# Antibody substitutions against a DUF4318 domain-containing protein

The starting design is an antibody Fv set against a strand and neighboring loops of a DUF4318 domain-containing protein from Eubacteriales. All structures and outcomes here are computed predictions, not laboratory measurements.

Target: MKKELIIFQDTHPKNQTEIKKSIEHFCREHSLEYRFLPQKGAVCFYMDGEFYKTKIEKETLDGPAYWMIRCQCQPRAAKA

Starting design: VH: EVQLVESGGGLVQPGKSLKLSCEASGFDLSYYSMHWVRQAPGRGLESVAYIRSNGGEKKYADAVKGRFTVSRDNAKNLLFLQMNILKSEDTAMYYCARDSNTKLYWGQGTMVTVSS VL: DIQMTQSPSSLPASLGDRVTINCQASQDTGEFINWYQQKPGKAPKLLIYYDDELADGVPSRFSGSGSGRDSSFTISSLESEDIGSYYCQQGLFYYTTFGPGTKLEIK

Here is the predicted structure of the unmutated complex.
Amino acid sequence: MKKELIIFQDTHPKNQTEIKKSIEHFCREHSLEYRFLPQKGAVCFYMDGEFYKTKIEKETLDGPAYWMIRCQCQPRAAKA
Amino acid sequence: EVQLVESGGGLVQPGKSLKLSCEASGFDLSYYSMHWVRQAPGRGLESVAYIRSNGGEKKYADAVKGRFTVSRDNAKNLLFLQMNILKSEDTAMYYCARDSNTKLYWGQGTMVTVSS
Amino acid sequence: DIQMTQSPSSLPASLGDRVTINCQASQDTGEFINWYQQKPGKAPKLLIYYDDELADGVPSRFSGSGSGRDSSFTISSLESEDIGSYYCQQGLFYYTTFGPGTKLEIK
Repeated sequence: MKKELIIFQDTHPKNQTEIKKSIEHFCREHSLEYRFLPQKGAVCFYMDGEFYKTKIEKETLDGPAYWMIRCQCQPRAAKA
Repeated sequence: EVQLVESGGGLVQPGKSLKLSCEASGFDLSYYSMHWVRQAPGRGLESVAYIRSNGGEKKYADAVKGRFTVSRDNAKNLLFLQMNILKSEDTAMYYCARDSNTKLYWGQGTMVTVSS
Repeated sequence: DIQMTQSPSSLPASLGDRVTINCQASQDTGEFINWYQQKPGKAPKLLIYYDDELADGVPSRFSGSGSGRDSSFTISSLESEDIGSYYCQQGLFYYTTFGPGTKLEIK
């Protein structure tokens, strides 16, 4: 029962700031607690006490492209 | 400039009520969860109340549960703490604090003294 | 609620000393431990956040580290303006909690 959250949007989230804004908007609308890790690279965060790592994906079909922020709940990797 | 200014403190008798205000300036209060934190004279910091950025979730210290109510008016950039049935142990400096991804940004505090 | 402990409660030290204050949480805080300095009659001031990040404008003699539930705060060479009280804070959960504080005094 590991959780995965996917945020769909029609704009490219080009950097950490835009990814964080999308996640904040989602968490605010759903009354979820969140905390972002202050690191470079992929946005990682806690949501309701569980750790998530993000991946950005583009979907191109016969219509306009759209973007996905895939937030995968996973164990936090050890860091020094 | 980011600023928080508490007001409404003073000397009150036990069993009475007092309402504290916190005015935010230099930022939009509606984007931040907020805290009330108190410090009795000569004592440490104690969390009193928490309120979500949209006002949807509130939490309280056990010692004030049922007596204190935190609220906010985001349109006016105001945070409030309604304190009912005040006790001598509620005597403290009361700070409001903005939560910036765990980091607290503090006001200067307002003193509440509960004494007969 | 997360219980926070802090040691020592009082720390007399000499100018130039290396001093260390320890903080322990009752559960994992995800490295969201912040450290504050408080001067008498003043609001607390953020020094360290996320266990080891130095806040803007804070001198480099201040540092932090942590692992799991344990966090520590160090002043590499004590200066007279460092007198005051120091508090750790857990921030992972929205209902934040503080350690009981450490009073740092110059001998």

Binder residues carry H: or L: for the heavy or light chain, numbered sequentially along each, while target residues have no prefix. Arg35, on the target strand, forms a salt bridge with H:Asp99 and a hydrogen bond with the L:Gly91 backbone, and lies against H:Thr102, L:Phe32 and L:Tyr94. On one side, CDR-H2 meets the loop from Ser31 to Glu33. On the other, the light chain reaches Leu37, Pro38, Tyr46 and Arg76. Each variant is compared with its parent, the best design so far.

## 1. L:Glu31 and L:Tyr94

Together, L:p.Glu31Tyr and L:p.Tyr94Phe are computed to be favorable. In CDR-L1, L:Tyr31 trades a salt bridge with Arg76 for packing against Arg76 and Lys79, while L:Asp28 takes up the charge pairing. In CDR-L3, L:Phe94 lacks the hydroxyl that bonded to the Tyr34 backbone, but rests against Glu33, Tyr34 and Arg35. Either substitution could be responsible, and both enter the parent.

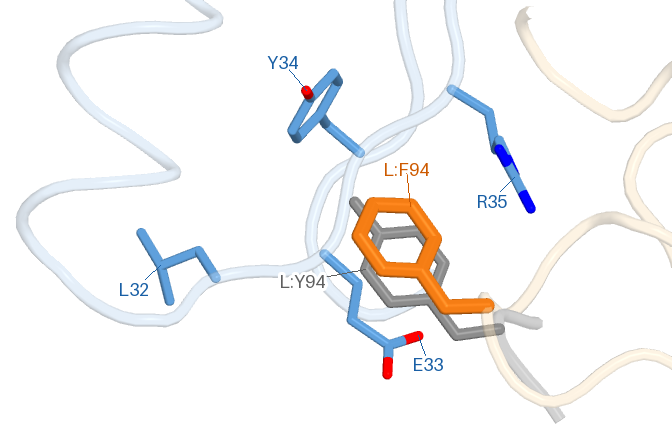
L:p.Tyr94Phe beside Glu33, Tyr34 and Arg35, with the old side chain gray, the new one orange and target residues blue. Here and below, any dashes link polar atoms that lie close in one sampled model; only those that persist from model to model count as bonds in the text.

## 2. H:Arg52 and L:Phe32

Combining H:p.Arg52Lys with L:p.Phe32Leu is predicted to be severely damaging, and the variant cannot be placed reliably on the target. In the parent, H:Arg52 bonds to the Leu32 backbone, and L:Phe32 covers Arg35, Phe36, Leu37 and Tyr46. Losing a guanidinium and an aromatic ring together may loosen both sides of the site.

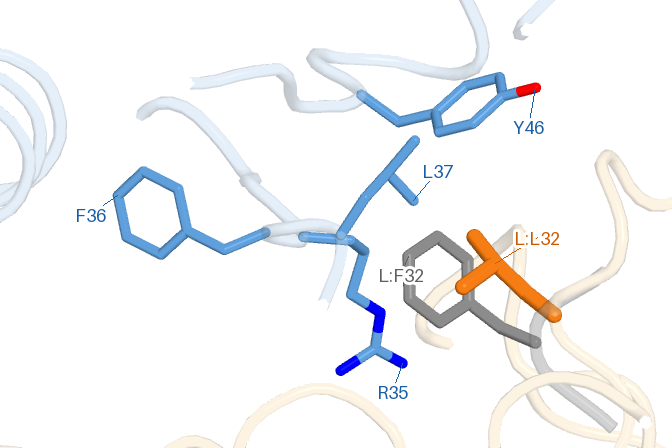
L:p.Phe32Leu with Arg35, Phe36, Leu37 and Tyr46.

## 3. H:Thr102

H:p.Thr102Asn is expected to reduce affinity. Both side chains lie against Arg35 from CDR-H3, but the variant loses the backbone hydrogen bond from L:Phe94 to Glu33. A more polar amide may be a poorer packing surface here.

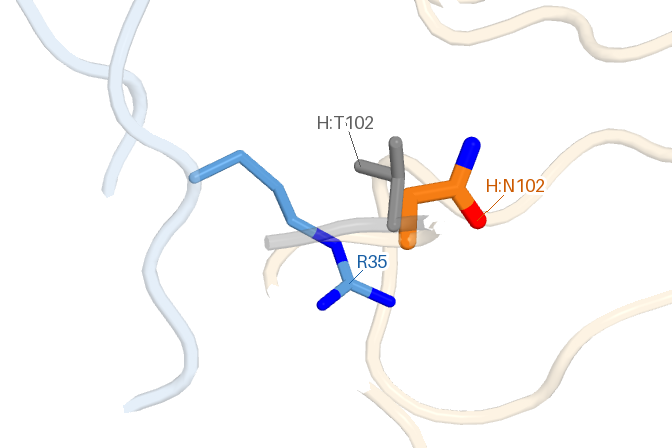
H:p.Thr102Asn next to Arg35.

## 4. L:Gly91 and L:Leu92

The CDR-L3 pair L:p.Gly91Ala and L:p.Leu92Phe is predicted to be tolerated, without gain. L:Ala91 keeps the backbone bond to Arg35. L:Phe92 still meets Tyr46 and extends to Gly49, which L:Phe93 gives up, so the larger ring seems mainly to redistribute contact. The parent stays.

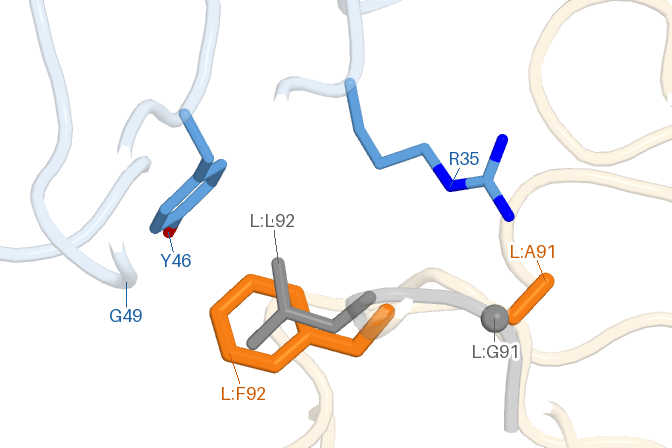
L:p.Leu92Phe and L:p.Gly91Ala with Arg35, Tyr46 and Gly49.

## 5. H:Tyr31 and H:Asp99

H:p.Tyr31Glu with H:p.Asp99Glu is computed to be strongly unfavorable. H:Tyr31 only grazes Arg28, and its replacement finds no stable partner. H:Glu99 retains the Arg35 salt bridge, but the bonds from H:Arg52 and H:Asn101 to the target backbone disappear. The longer acid may hold Arg35 at the expense of nearby geometry, though its effect is not isolated.

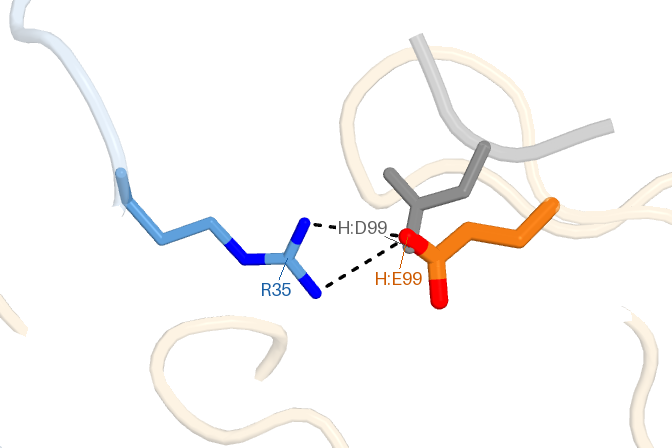
H:p.Asp99Glu facing Arg35.

## 6. L:Tyr31 and L:Asp52

A large drop in affinity is expected from L:p.Tyr31Leu plus L:p.Asp52Ala, for which no dependable pose emerges. The pair removes the ring lying on Arg76 and Lys79 and the CDR-L2 acid paired with Lys79. Aliphatic replacements plausibly offer this basic patch too little.

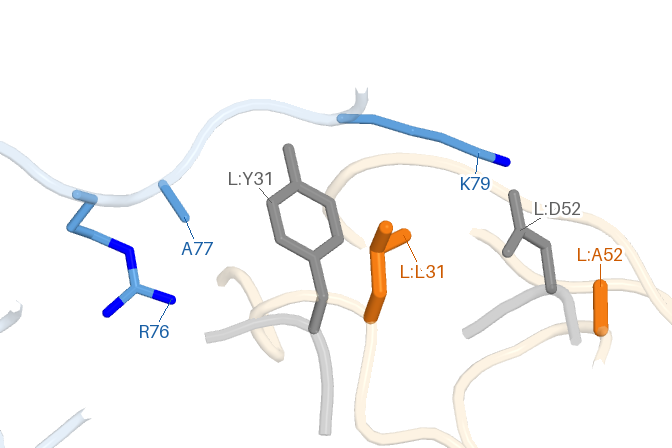
L:p.Tyr31Leu and L:p.Asp52Ala near Arg76, Ala77 and Lys79.

## 7. L:Gly30 and L:Gly91

L:p.Gly30Glu and L:p.Gly91Ser are jointly expected to enhance affinity. Where glycine hardly reaches Tyr46, L:Glu30 packs against it, hydrogen bonds to it and forms a salt bridge with Arg76. L:Ser91 preserves the backbone bond to Arg35. The pose shifts, bringing H:Tyr31 and H:Tyr32 onto the helical Arg28, while H:Arg52 lets go of Leu32. The glutamate offers the more visible explanation, but neither substitution is tested alone. Both are carried forward.

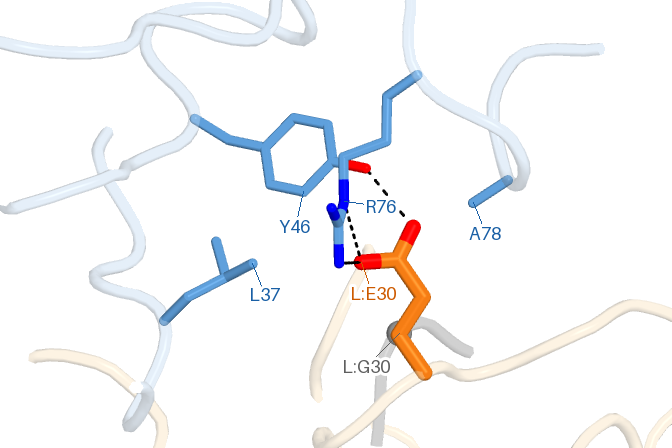
L:p.Gly30Glu with Leu37, Tyr46 and Arg76, the old binder laid onto the new pose.

## 8. H:Tyr50 and H:Asp99

The predicted damage from H:p.Tyr50Leu with H:p.Asp99Ile is severe, leaving the binding mode unresolved. In the parent, H:Tyr50 hydrogen bonds to Glu33 and H:Asp99 pairs with Arg35. Neither hydrophobic replacement can do such work, which probably leaves these target charges poorly compensated.

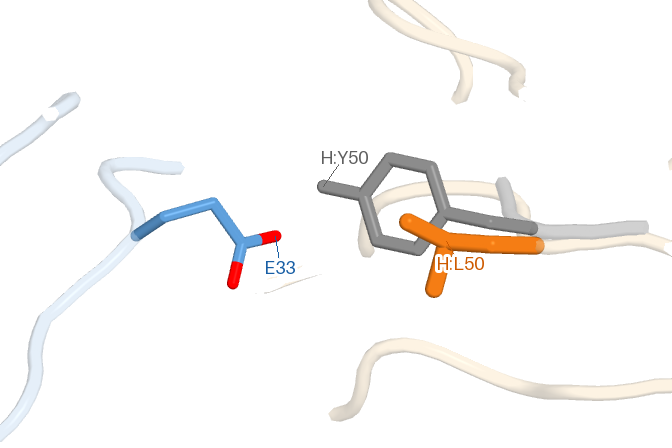
H:p.Tyr50Leu beside Glu33, the variant laid onto the earlier design's pose.

## 9. H:Ser53 and L:Tyr31

H:p.Ser53Gln alongside L:p.Tyr31Leu is computed to be highly unfavorable. H:Gln53 gains a bond to the Leu32 backbone, where serine only skims the loop. L:Tyr31, which in this parent lies along Leu37, Pro38 and Gln39 and bonds to Gln39, gives way to a leucine that contacts Lys79 instead. The bonds from H:Tyr32 to Arg28 and L:Tyr50 to Phe36 also go, suggesting a disturbance across the interface.

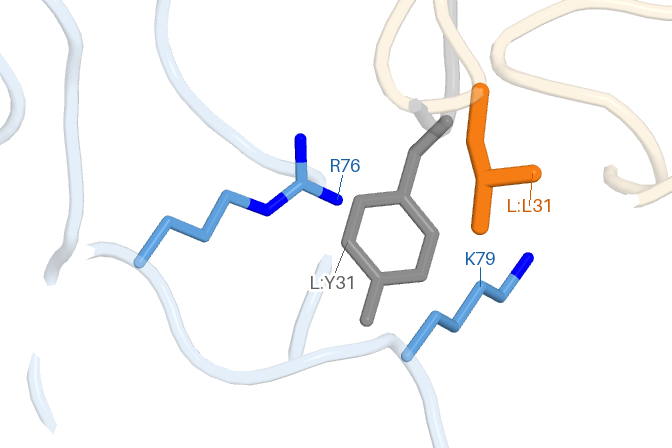
L:p.Tyr31Leu with Arg76 and Lys79, the old binder laid onto the new pose.

## 10. H:Thr102

On its own, H:p.Thr102Pro is predicted to be advantageous. Threonine has little contact with Arg35 in this parent, whereas proline packs against it. H:Asn101 exchanges its bond to the Phe36 backbone for one to Tyr34, and Glu33 gains a salt bridge with H:Arg52 while losing its bond to H:Ser33. A compact, nonpolar ring that stiffens CDR-H3 could explain why proline helps where asparagine does not. The parent now includes H:Pro102.

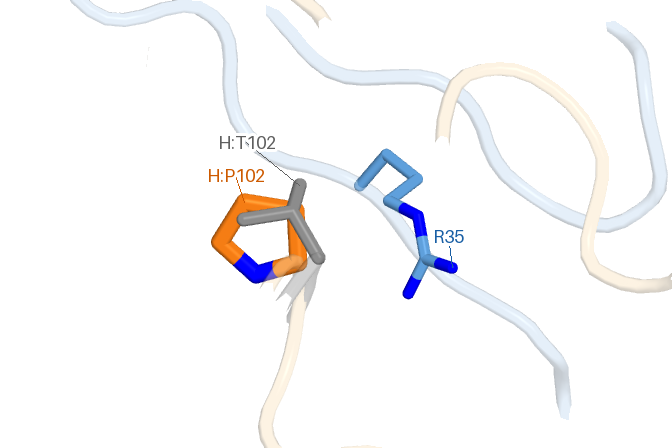
H:p.Thr102Pro against Arg35.

## 11. H:Tyr32 and L:Tyr50

Introducing H:p.Tyr32His and L:p.Tyr50Lys is expected to reduce affinity sharply. The shorter histidine loses the hydrogen bond to Arg28. L:Lys50 still bonds to the Phe36 backbone but lacks the ring's packing on Phe36 and Pro38, and L:Tyr31 loses Gln39. Tyrosine's reach or flat surface may matter at either position.

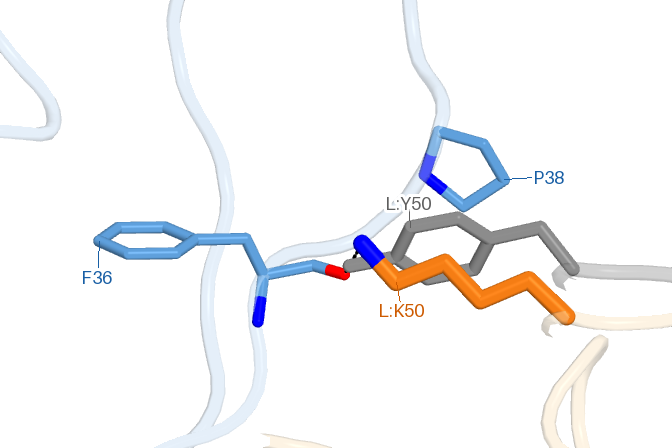
L:p.Tyr50Lys near Phe36 and Pro38.

## 12. H:Glu57 and L:Phe93

H:p.Glu57Lys with L:p.Phe93Leu is computed to be roughly neutral. The CDR-H2 lysine turns a like-charge encounter with Glu33 into a salt bridge, and L:Leu93 touches Ala80 where phenylalanine only brushes Arg35. These apparent gains bring no clear benefit, and neither substitution is kept.

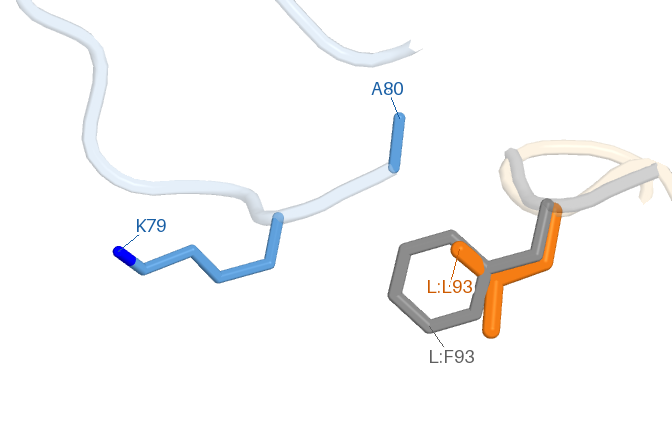
L:p.Phe93Leu with Lys79 and Ala80.

## 13. H:Tyr31 and H:Arg52

The combination of H:p.Tyr31Glu and H:p.Arg52Lys is predicted to be damaging. H:Glu31 stays against Arg28 but loses the hydrogen bond to Glu29. H:Lys52 keeps the salt bridge with Asp48, yet forfeits arginine's bridge to Glu33 and its bond to the Ser31 backbone. A single amine probably cannot serve as many partners as a guanidinium, although the blame may be shared.

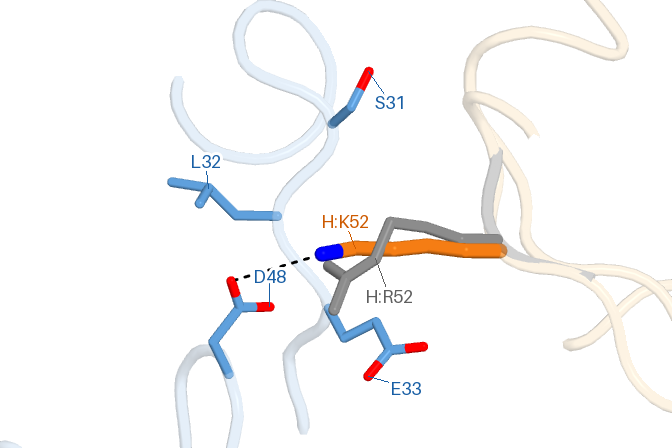
H:p.Arg52Lys among Ser31, Leu32, Glu33 and Asp48.

## 14. H:Glu57

Alone, H:p.Glu57Lys is expected to leave affinity about the same. Lysine again replaces the repulsion with a salt bridge to Glu33, and also packs against it. Perhaps Glu33, already engaged by H:Tyr50 and H:Arg52, gains little from another partner. The parent is retained.

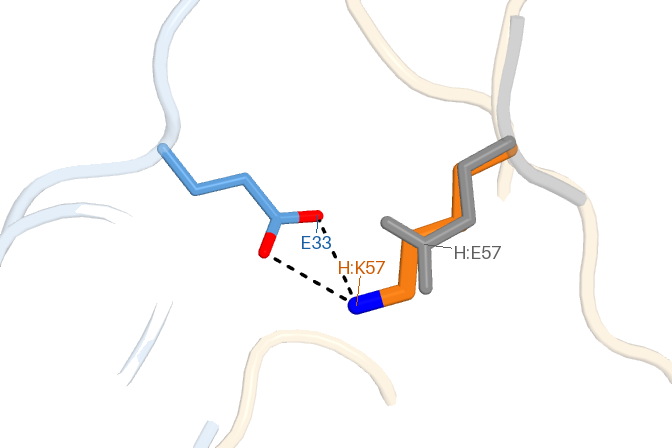
H:p.Glu57Lys facing Glu33.

## 15. H:Glu57 and L:Tyr31

Pairing H:p.Glu57Lys with L:p.Tyr31Gly is predicted to be tolerated. The Glu33 salt bridge returns, while glycine abandons Leu37 and Gln39 and scarcely meets Pro38. Since the lysine alone is neutral, the ring appears dispensable in this parent, which remains unchanged. The poor results with leucine here may therefore reflect leucine itself, its accompanying substitutions or the earlier parents.

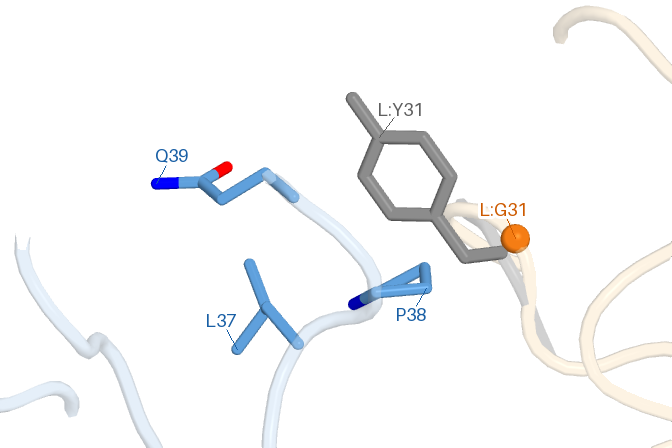
L:p.Tyr31Gly beside Leu37, Pro38 and Gln39.

## 16. L:Phe32 and L:Phe93

Little change in affinity is expected from L:p.Phe32Leu plus L:p.Phe93Leu, and they are not adopted. L:Leu32 reduces the packing on Arg35, Leu37 and Tyr46 to glancing contact with Arg35, Phe36 and Leu37, while L:93 stays marginal. L:Tyr31 loses its hold on Leu37 through Gln39, though L:Glu30 picks up Leu37. The contacts do not fully explain this tolerance, which suggests that the loss in variant 2 depends on H:Lys52 or on that earlier parent.

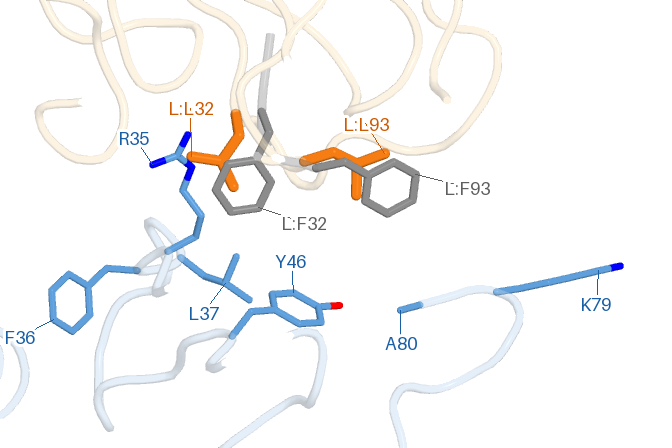
L:p.Phe32Leu and L:p.Phe93Leu with Arg35, Phe36, Leu37, Tyr46, Lys79 and Ala80.

## The resulting design

Variant 10 is the best overall, computed to be far more favorable than the start and to have a confidently modelled interface. It carries H:p.Thr102Pro, L:p.Gly30Glu, L:p.Glu31Tyr, L:p.Gly91Ser and L:p.Tyr94Phe.

Final design: VH: EVQLVESGGGLVQPGKSLKLSCEASGFDLSYYSMHWVRQAPGRGLESVAYIRSNGGEKKYADAVKGRFTVSRDNAKNLLFLQMNILKSEDTAMYYCARDSNPKLYWGQGTMVTVSS VL: DIQMTQSPSSLPASLGDRVTINCQASQDTEYFINWYQQKPGKAPKLLIYYDDELADGVPSRFSGSGSGRDSSFTISSLESEDIGSYYCQQSLFFYTTFGPGTKLEIK

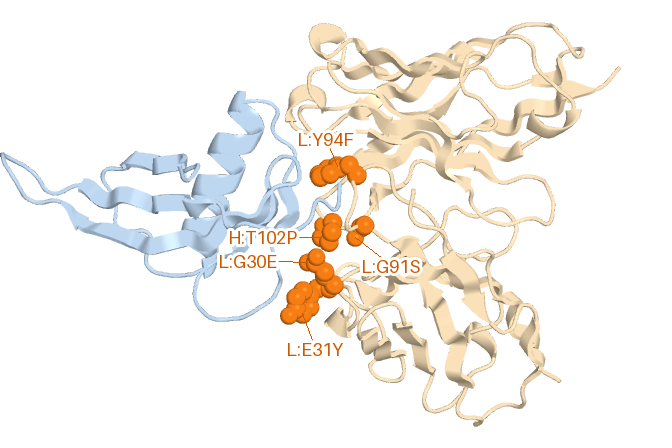
The whole final complex, with the target pale blue, the binder pale orange and side chains that differ from the start as orange spheres.

## What the predictions favor

The predictions favor a binder centered on Arg35, with a short acid at H:99, proline at H:102, a backbone hydrogen bond from a small residue at L:91 and an aromatic ring at L:94. On one flank, they favor H:Arg52 and H:Tyr50 around Glu33, with tyrosines at H:31 and H:32 facing Arg28 and Glu29. On the other, they favor an acid at L:30 linking Tyr46 and Arg76, and L:Tyr50 over Phe36 and Pro38. Most of this evidence comes from paired substitutions, and only the proline's benefit is isolated.

H:57, L:92 and L:93 appear permissive, and the rings at L:31 and L:32 can each be given up in the final background. The predictions argue against asparagine at H:102 and, less specifically, against altering H:Asp99, replacing H:Arg52 with lysine, or introducing H:Glu31 or L:Leu31. An added salt bridge is not enough by itself: the favored designs preserve the contacts around Arg35 while holding both flanks.